Engineer: The target is a TetR family transcriptional regulator from Luteibacter: MRYEKGHKEQTRQRIVEAAAQRFRADGIDAVGVVSLMGDVGLTQGGFYNHFESKEDLVRESVTVAATCAMERMAAKVTASRGERYRALINAYLSADHRDTPESGCVAAALSAEMARRPVETREAFTDGYGEMVELIASTLPASVRGKRRRTLAMAVFASLVGSLSLSRAVVDDGLSDEILSLGRQSALELVQAG

The starting antibody Fv is: VH: EVQLVESGGGLVKPGGSLRLSCAASGFDVNDYKMHWVRQTPEKRLEWVATIGRYTDRTYFPDSVKGRFTISRDNAKNSLYLQMNSLRAEDTAVYYCARKGFGVIDNKLTMKWVWGQGTTVTVSS VL: DIVMTQTPLSLSVTPGQPASISCKSSQRLVLADNGDLLNWYLQKPGQSPQLLIYYASRRASGVPDRFSGSGSGTDFTLKISRVEAEDVGVYYCMQELQHSLTFGGGTKVEIK

Here is the predicted structure of the unmutated complex.
């Protein structure tokens, strides 16, 4: 039977997917190999059948998480009939996104940690960053032209990441909701100023 | 408009080298992940190389790893594929390609932009 | 690498009749319930490949609604409800789950 190849690759992908969720939820350092492998029904030794190091898993997980989060956001934007950038901003700075970091934006959850990771991990992060900038740029009004589409999208994304990250960090629910609301307004003003 | 134009193909002997070029217009090559994909005489499509955005990180299948390199020149807005130690099985039409997103018909859609291809023949 | 198995290798279809092409992957192409990273391309004679379907079921811009994609996980299908002369060419599936992009072997569609 040829199932052995498919089963190994399927198991490896499950490890990467579990890691992508856990790292965004708990941070990279808090998620040990033993705990993660328990989630997928394998031993610590089973980890080394698939990866040479935890950092290899971190790097692959960043790519998977970034792609997954970008595609979820794209789906929400394409379901909207109104202004695309408004739909994106509202979906990004939503209570649902704030409260489910395990399925959300890599940058908001992990960018501070990325600055201290090896270059290969930071390259994976950089690719996901670029894809999200492309998505945001594609939602901007037609009046934004040329290279300005990308640079405005970068400014908007930084604003969104900052607002989301802060809304997760503060202890008061009222303050957290206020940060999201003001973040949405600030991002809208950035786009509308041109 | 976004456009990719390949050049540099030709006839080369086994063991030889060849450098393919891909001239891009309508976007900066540094801002996108760029690919080379080849089509064999049997009409099979094979991924050959990728270079990441804003980085020197590159990816290759085992069949060409160590023999091919991919690079770009941002000043010329061009992508290159350096092919060394060529073999008969490297005979193909080589395309450069870019993945991106765009709004078309009021929908956010994925776009793949392909060039027209350049032919490489590896033969004695 | 993820192996993509495409069947049939060729189809000869009477104009106006339906066609169906299967693509099977060696592993799941779904990421955390986000959808399937499976594309369909058509290469018409003398042209570069062009995207027909992405995310397994979404038509690319300008693609007629007689083309539809379906399936999930490891089994995917492209259907053409009524084949027209302009649909002649080679159809490919491709996975984008990994950096190592892999294609199906192709299905040549011809008119009888």
């Amino acid at each position: 039977m040829r199932y052995e190849k498919g089963h190994k690759e399927q198991t490896r992908q499950r490890i990467v997917e579990a890691a992508a969720q856990r790292f965004r939820a708990d941070g990279i350092d808090a998620v040990g190999v033993v705990s993660l492998m328990g989630d997928v029904g394998l031993t610590q030794g089973g980890f080394y059948n698939h990866f040479e190091s935890k950092e290899d898993l971190v790097r692959e997980s960043v790519t998977v998480a970034a792609t997954c989060a970008m595609e979820r956001m794209a789906a929400k934007v394409t379901a909207s009939r109104g202004e695309r950038y408004r739909a994106l901003i509202n979906a990004y700075l939503s209570a649902d996104h704030r409260d489910t970091p395990e399925s959300g934006c890599v940058a908001a959850a992990l960018s501070a940690e990325m600055a201290r990771r090896p270059v290969e991990t930071r390259e994976a992060f950089t690719d996901g960053y670029g894809e999200m900038v492309e998505l945001i740029a594609s939602t901007l009004p037609a009046s934004v032209r040329g290279k300005r589409r990308r640079t405005l999208a970068m400014a908007v994304f930084a604003s969104l990441v900052g607002s989301l990250s802060l809304s997760r960090a503060v202890v008061d629910d009222g303050l957290s909701d206020e940060i999201l609301s003001l973040g949405r307004q600030s991002a809208l003003e950035l786009v509308q100023a041109g | 408009e976004v456009q990719l134009v390949e050049s540099g193909g030709g006839l080369v002997k086994p063991g030889g080298s060849l450098r393919l070029s891909c001239a891009a217009s309508g976007f900066d090559v540094n801002d996108y992940k760029m690919h080379w994909v080849r089509q064999t005489p049997e009409k099979r499509l094979e991924w050959v190389a990728t270079i990441g955005r804003y980085t020197d990180r590159t990816y290759f299948p085992d069949s060409v790893k160590g023999r091919f390199t991919i690079s770009r020149d941002n000043a010329k807005n061009s992508l290159y594929l350096q092919m060394n130690s060529l073999r008969a099985e490297d005979t193909a039409v080589y395309y450069c390609a870019r993945k991106g997103f765009g709004v078309i018909d009021n929908k956010l859609t994925m776009k793949w932009v392909w060039g027209q291809g350049t032919t490489v023949t590896v033969s004695s | 690498d993820i192996v993509m198995t495409q069947t049939p290798l060729s189809l000869s279809v009477t104009p106006g009749q339906p066609a169906s092409i299967s693509c099977k992957s060696s592993q799941r192409l779904v990421l955390a319930d986000n959808g399937d990273l499976l594309n369909w391309y058509l290469q018409k004679p003398g042209q570069s490949p062009q995207l027909l379907i992405y995310y397994a079921s979404r038509r690319a811009s300008g693609v007629p609604d007689r083309f539809s994609g379906s399936g999930s996980g490891t089994d995917f299908t492209l259907k053409i409800s009524r084949v027209e002369a302009e649909d002649v060419g080679v159809y490919y599936c491709m996975q984008e789950l990994q950096h190592s992009l892999t294609f199906g072997g192709g299905t040549k569609v011809e008119i009888k």

Where does it sit?

Analyst: On a helical surface rich in acidic residues. The heavy chain covers target Glu123, Asp127 and Glu134 and reaches a nonpolar patch around Met70 and Leu135, while the light chain lies near target Glu9 and Thr67. Numbering is sequential along each chain, and antibody residues are marked heavy or light. All structures and binding outcomes here come from a prediction model, not from measurement.

Engineer: With that as the baseline, what does heavy Lys33Met do in CDR-H1?

Analyst: It gives a predicted loss. The lysine forms a salt bridge with target Asp127, which uncharged methionine cannot keep. That is the likely cause, though the new complex is too uncertain to inspect.

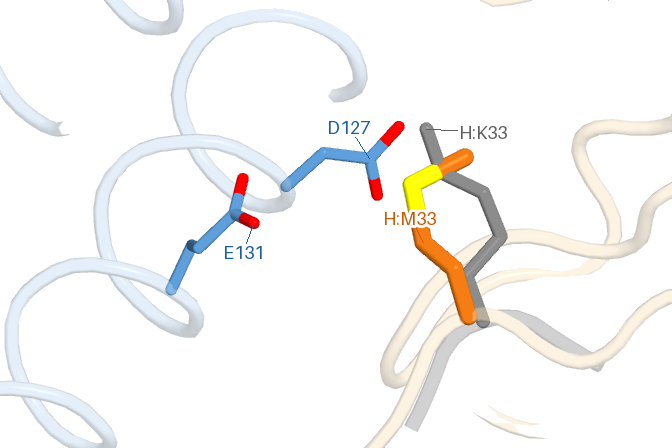
Heavy Lys33Met beside target Asp127 and Glu131, with the old side chain gray, the new one orange and target residues blue. The close-ups each come from a single predicted structure, whose polar contacts are dashed; the text follows the consensus of the predictions, so the two can differ.

Engineer: And heavy Tyr54Leu, in CDR-H2?

Analyst: Computed binding goes down. Tyrosine rests against target Thr126 and hydrogen bonds to Arg150. This design has no reliable placement, but leucine lacks both the ring and the hydroxyl, and either could matter.

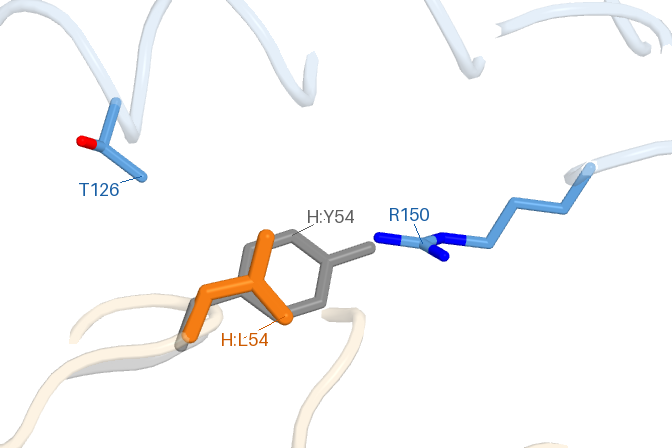
Heavy Tyr54Leu with target Thr126 and Arg150.

Engineer: What about heavy Arg57Lys in the same loop?

Analyst: Predicted affinity is about the same, so the baseline keeps arginine. It lies against target Glu120 and Glu123, pairing with the latter, close to the like charge of Arg59. Lysine pairs with Glu120 and still touches Glu123, so either positive side chain seems to serve.

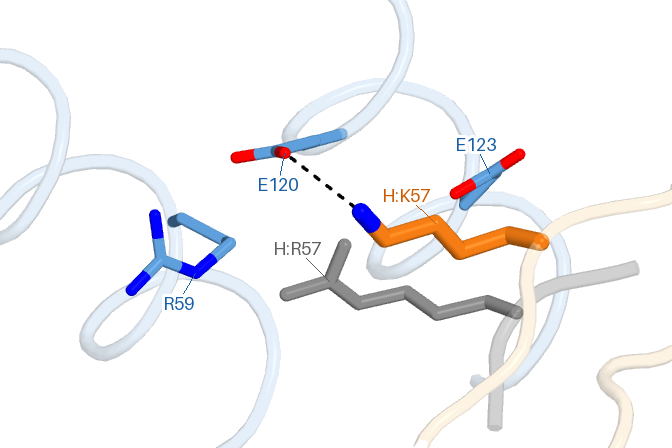
Heavy Arg57Lys with target Arg59, Glu120 and Glu123.

Engineer: How does heavy Val103Ile fare in CDR-H3?

Analyst: It brings a large predicted gain and becomes the baseline. Valine contacts target Ser138, whereas isoleucine nestles among Val77, Thr78, Arg84 and Leu135, with backbone hydrogen bonds to Arg84 and Ser138. The extra carbon probably fills this recess better and helps seat the loop. Elsewhere, heavy Asn106 picks up target Thr78 and the light chain adds contacts with Glu17 and Thr67, while heavy Arg53 leaves Glu131.

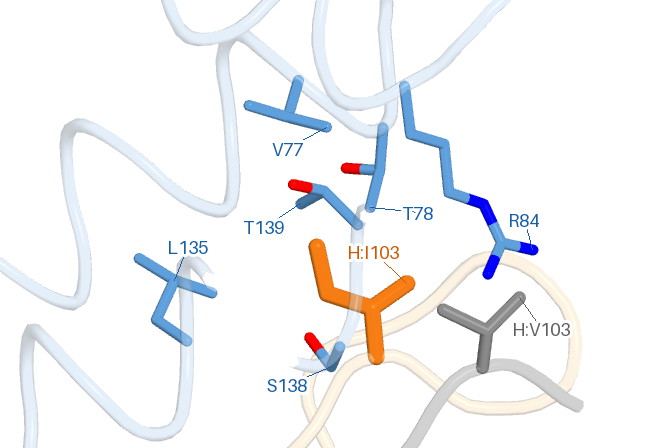
Heavy Val103Ile among target Val77, Thr78, Arg84, Leu135 and Ser138.

Engineer: What happens with heavy Lys33Glu?

Analyst: The modelled interaction gets weaker. The salt bridge to target Asp127 gives way to neighbouring negative charges, the antibody shifts, and heavy Arg57 loses its bridges to target Glu120 and Glu123. Together with the methionine design, this suggests the position needs its positive charge.

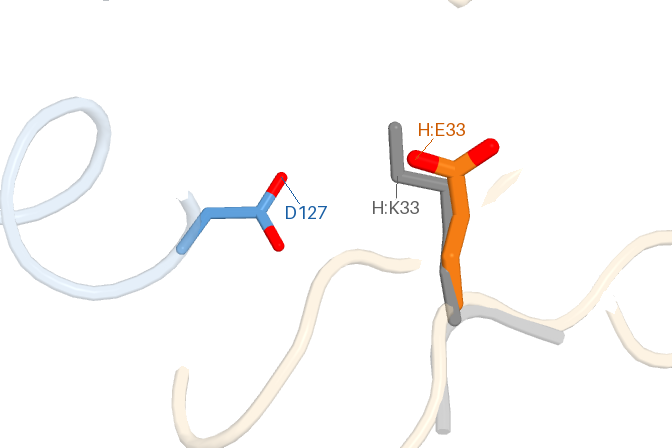
Heavy Lys33Glu near target Asp127, with the old binder laid onto the new pose.

Engineer: And heavy Lys99Gly, in CDR-H3?

Analyst: Predicted affinity decreases sharply, and no dependable pose emerges. The lysine only grazes target Glu131, so direct contacts don't explain a loss this large. It may complement the acidic surface from a distance, or glycine may leave the loop too flexible.

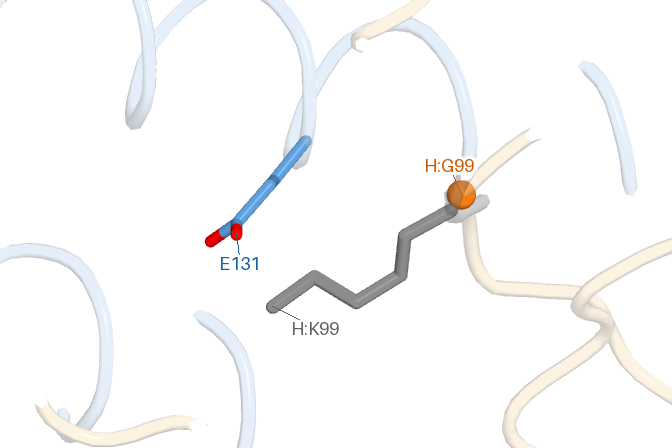
Heavy Lys99Gly near target Glu131.

Engineer: What does heavy Asp56Ser do in CDR-H2?

Analyst: It is expected to hurt a great deal. The aspartate has no consistent contact with the target and the serine design cannot be placed with confidence, so the interface offers no explanation. Aspartate might support the loop's shape.

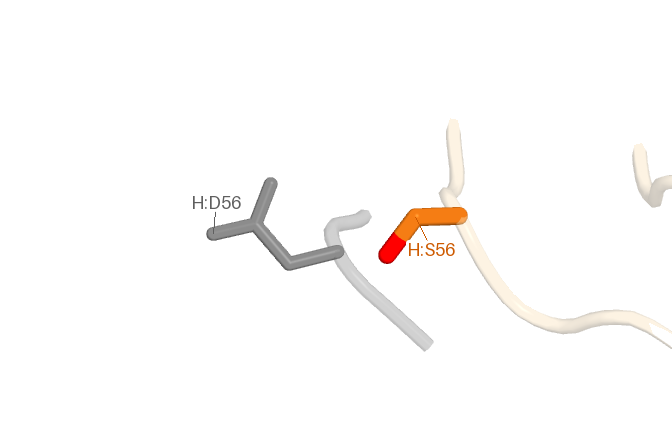
Heavy Asp56Ser, with no target residue close enough to draw.

Engineer: How about light Asn34Gly, in CDR-L1?

Analyst: That is a predicted loss. Asparagine lies against target Thr67, Cys68 and Glu71, while glycine merely brushes Glu71. The salt bridge from light Arg58 to target Glu71 also disappears. Removing the side chain probably leaves this helix less well covered.

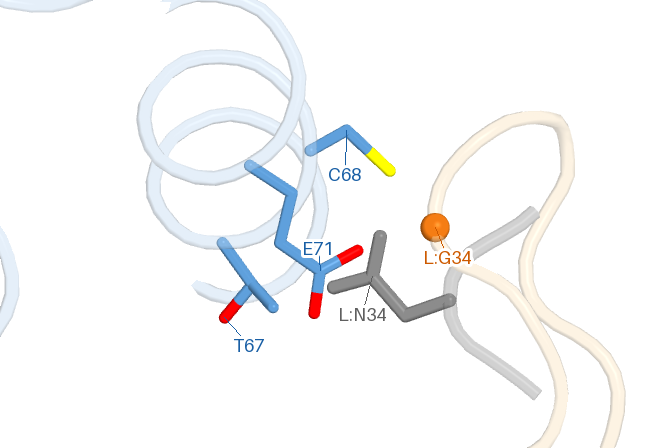
Light Asn34Gly with target Thr67, Cys68 and Glu71.

Engineer: What comes of heavy Arg53His, in CDR-H2?

Analyst: Computed binding goes down. Arginine lies over target Gly130 and forms salt bridges with Asp127 and Glu134. Histidine, shorter and mostly neutral, offers those acids hydrogen bonds instead. The antibody shifts, and although heavy Lys33 gains a bridge to target Glu131, heavy Arg57 loses its own to Glu120 and Glu123.

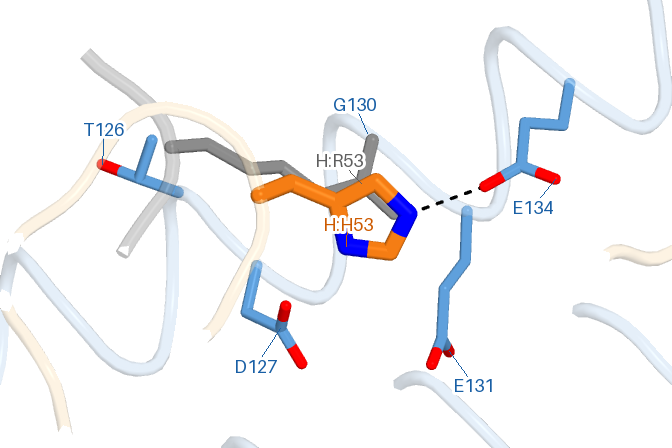
Heavy Arg53His with target Asp127, Gly130, Glu131 and Glu134.

Engineer: And heavy Arg53Asn?

Analyst: The modelled interaction gets much weaker. Asparagine makes backbone-mediated hydrogen bonds with target Asp127 and Gly130 but no longer reaches Glu134. The pose moves again, and heavy Arg57 loses its bridge to target Glu120. Both replacements suggest that length and positive charge matter here.

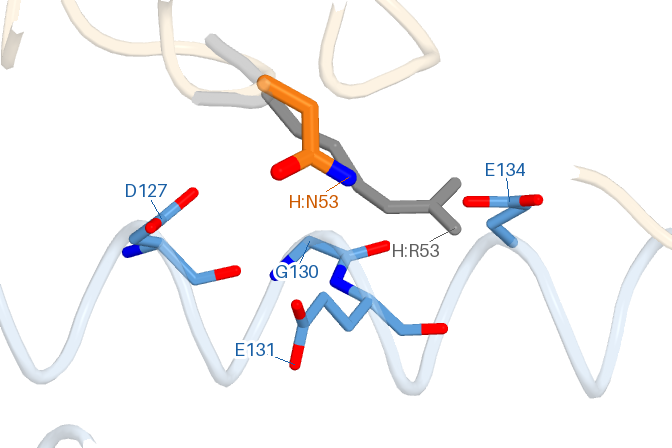
Heavy Arg53Asn near target Asp127, Gly130, Glu131 and Glu134, with the old binder laid onto the new pose.

Engineer: What about heavy Ile103Pro?

Analyst: It gives a large predicted loss, with no trustworthy pose. Isoleucine supplies both packing and backbone hydrogen bonds around target Arg84, Leu135 and Ser138. Proline has less reach, lacks an amide hydrogen and constrains the backbone, so it could disrupt both.

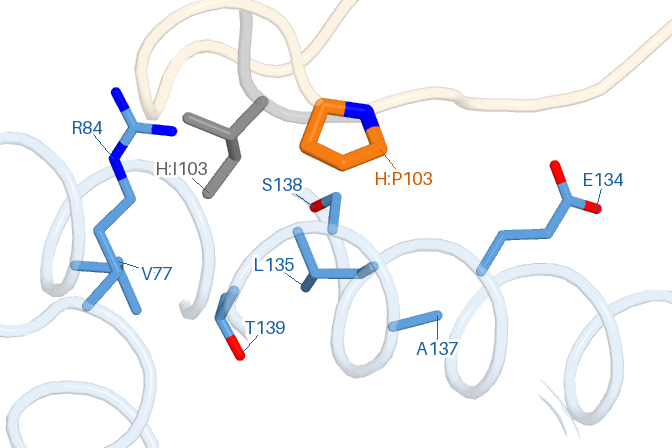
Heavy Ile103Pro laid onto the earlier design's pose, near target Val77, Arg84, Leu135 and Ser138.

Engineer: How does heavy Tyr32Thr do in CDR-H1?

Analyst: Predicted affinity decreases steeply. The tyrosine leans on target Glu134, and threonine is probably too short to replace that broad ring. The new arrangement is uncertain, so a change in loop shape is also possible.

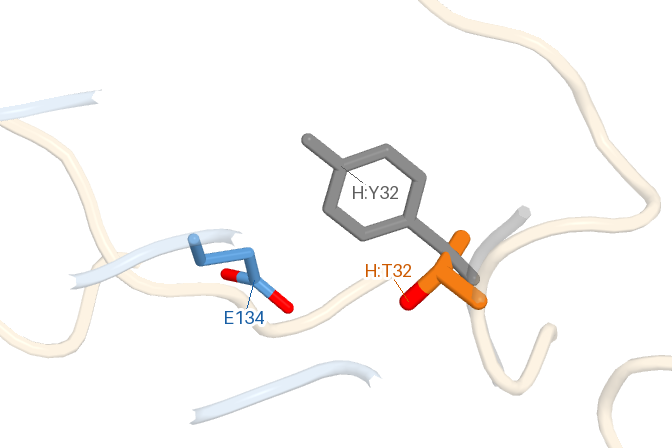
Heavy Tyr32Thr laid onto the earlier design's pose, near target Glu134.

Engineer: And light Asp33Lys, in CDR-L1?

Analyst: Computed binding goes up, and the edit joins heavy Val103Ile in the baseline. Aspartate's salt bridge with target Arg72 is exchanged for a backbone hydrogen bond to Glu17. Lysine may suit the acidic surroundings, though it shows no salt bridge of its own. Other contacts change too: heavy Leu108 gains target Met70, for example, while heavy Ile103 loses its hydrogen bond to Arg84. No single contact clearly accounts for the result.

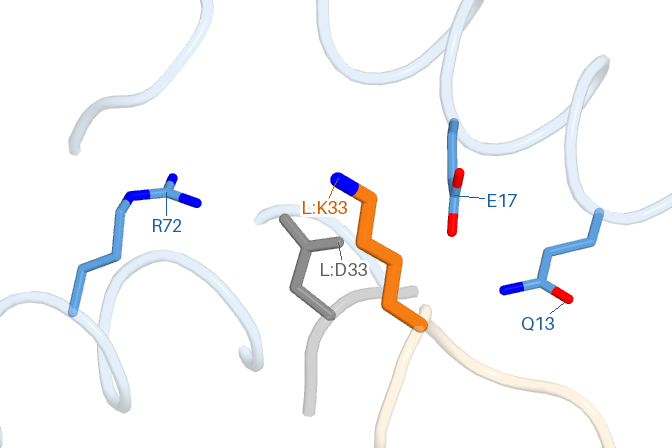
Light Asp33Lys with target Gln13, Glu17 and Arg72.

Engineer: What does light Gly35Ile do nearby?

Analyst: The modelled interaction gets stronger, making this design the baseline. Glycine has no lasting target contact, and isoleucine just skims target Thr67, Cys68 and Glu71. Meanwhile heavy Arg53 loses its bridge to target Asp127, and light Tyr55 leaves Thr67. These contacts hardly explain the gain; replacing glycine may steady the loop.

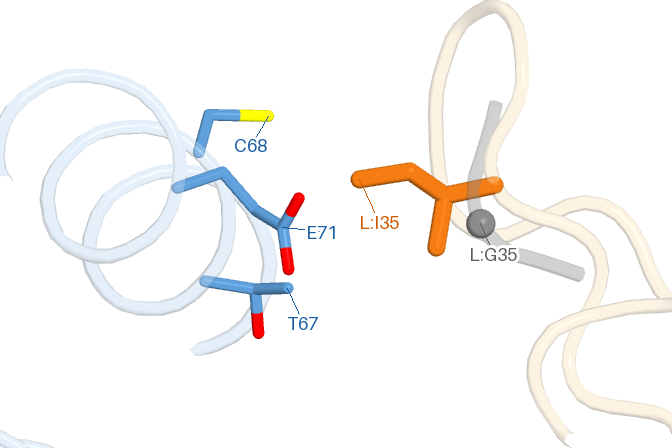
Light Gly35Ile with target Thr67, Cys68 and Glu71.

Engineer: How about light Asp36Asn?

Analyst: Computed binding is essentially unchanged, and the baseline stays. Neither residue holds a contact with the target, which fits a charge that matters little here.

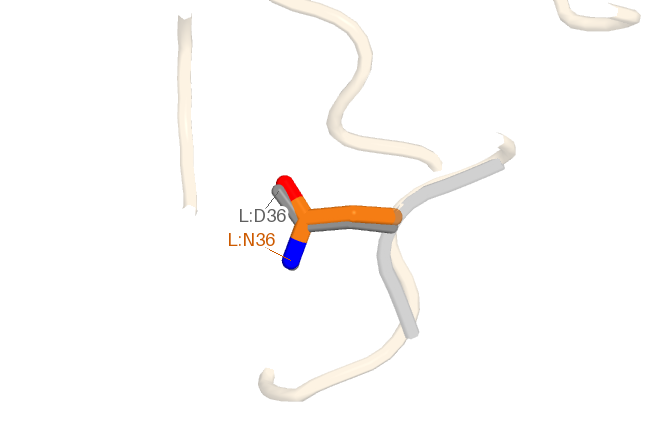
Light Asp36Asn, with no target residue near enough to show.

Engineer: And light Leu31Pro?

Analyst: It is expected to hurt. Leucine sits against target Val64 and Thr67, whereas proline makes only glancing contact with Gln13, Val16 and Val64. Heavy Arg53 regains its bridge to target Asp127 and light Ala32 meets Glu17, but apparently these don't make up for the lost packing.

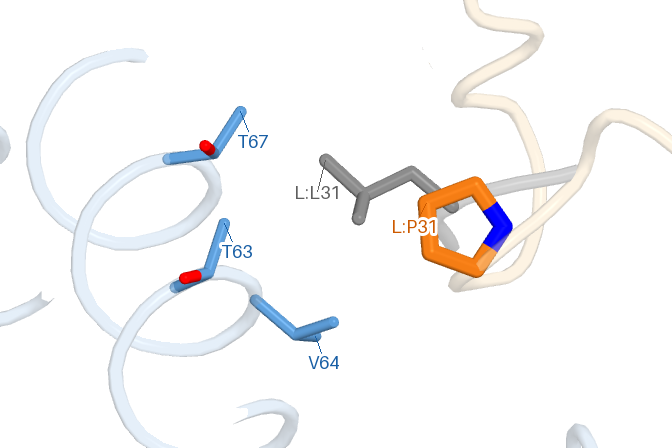
Light Leu31Pro with target Thr63, Val64 and Thr67.

Engineer: Which design comes out best overall?

Analyst: The one carrying heavy Val103Ile, light Asp33Lys and light Gly35Ile, with a large predicted gain over the start: VH: EVQLVESGGGLVKPGGSLRLSCAASGFDVNDYKMHWVRQTPEKRLEWVATIGRYTDRTYFPDSVKGRFTISRDNAKNSLYLQMNSLRAEDTAVYYCARKGFGIIDNKLTMKWVWGQGTTVTVSS VL: DIVMTQTPLSLSVTPGQPASISCKSSQRLVLAKNIDLLNWYLQKPGQSPQLLIYYASRRASGVPDRFSGSGSGTDFTLKISRVEAEDVGVYYCMQELQHSLTFGGGTKVEIK

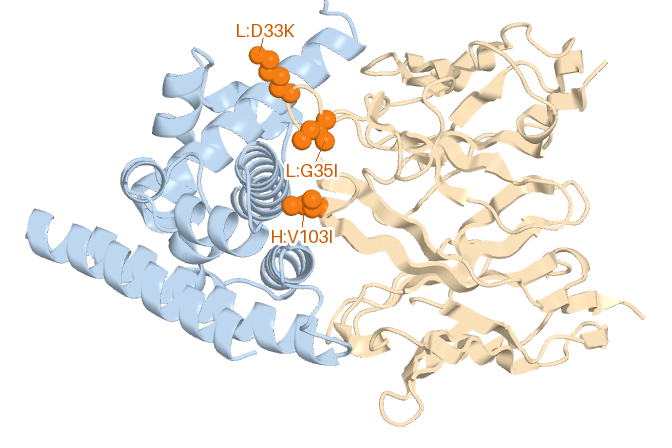
The whole final complex, with the target pale blue, the binder pale orange and side chains that differ from the start as orange spheres.

Engineer: So what does this target want from a binder?

Analyst: The predictions favor positive side chains along the acidic stretch from target Glu120 to Glu134: lysine at heavy 33, arginine at heavy 53, and either at heavy 57. They favor isoleucine at heavy 103 to fill the recess by target Val77 and Leu135, and tyrosines at heavy 32 and 54 against target Glu134 and Arg150. On the light chain they prefer leucine at 31 against target Val64 and Thr67, lysine over aspartate at 33, and asparagine at 34 and isoleucine at 35 over glycine.

They argue against removing or reversing the positive charges at heavy 33 and 53, shrinking those tyrosines, or putting proline at heavy 103 or light 31. They also favor keeping heavy Asp56 and Lys99, where little or no target contact does not make a residue safe to replace.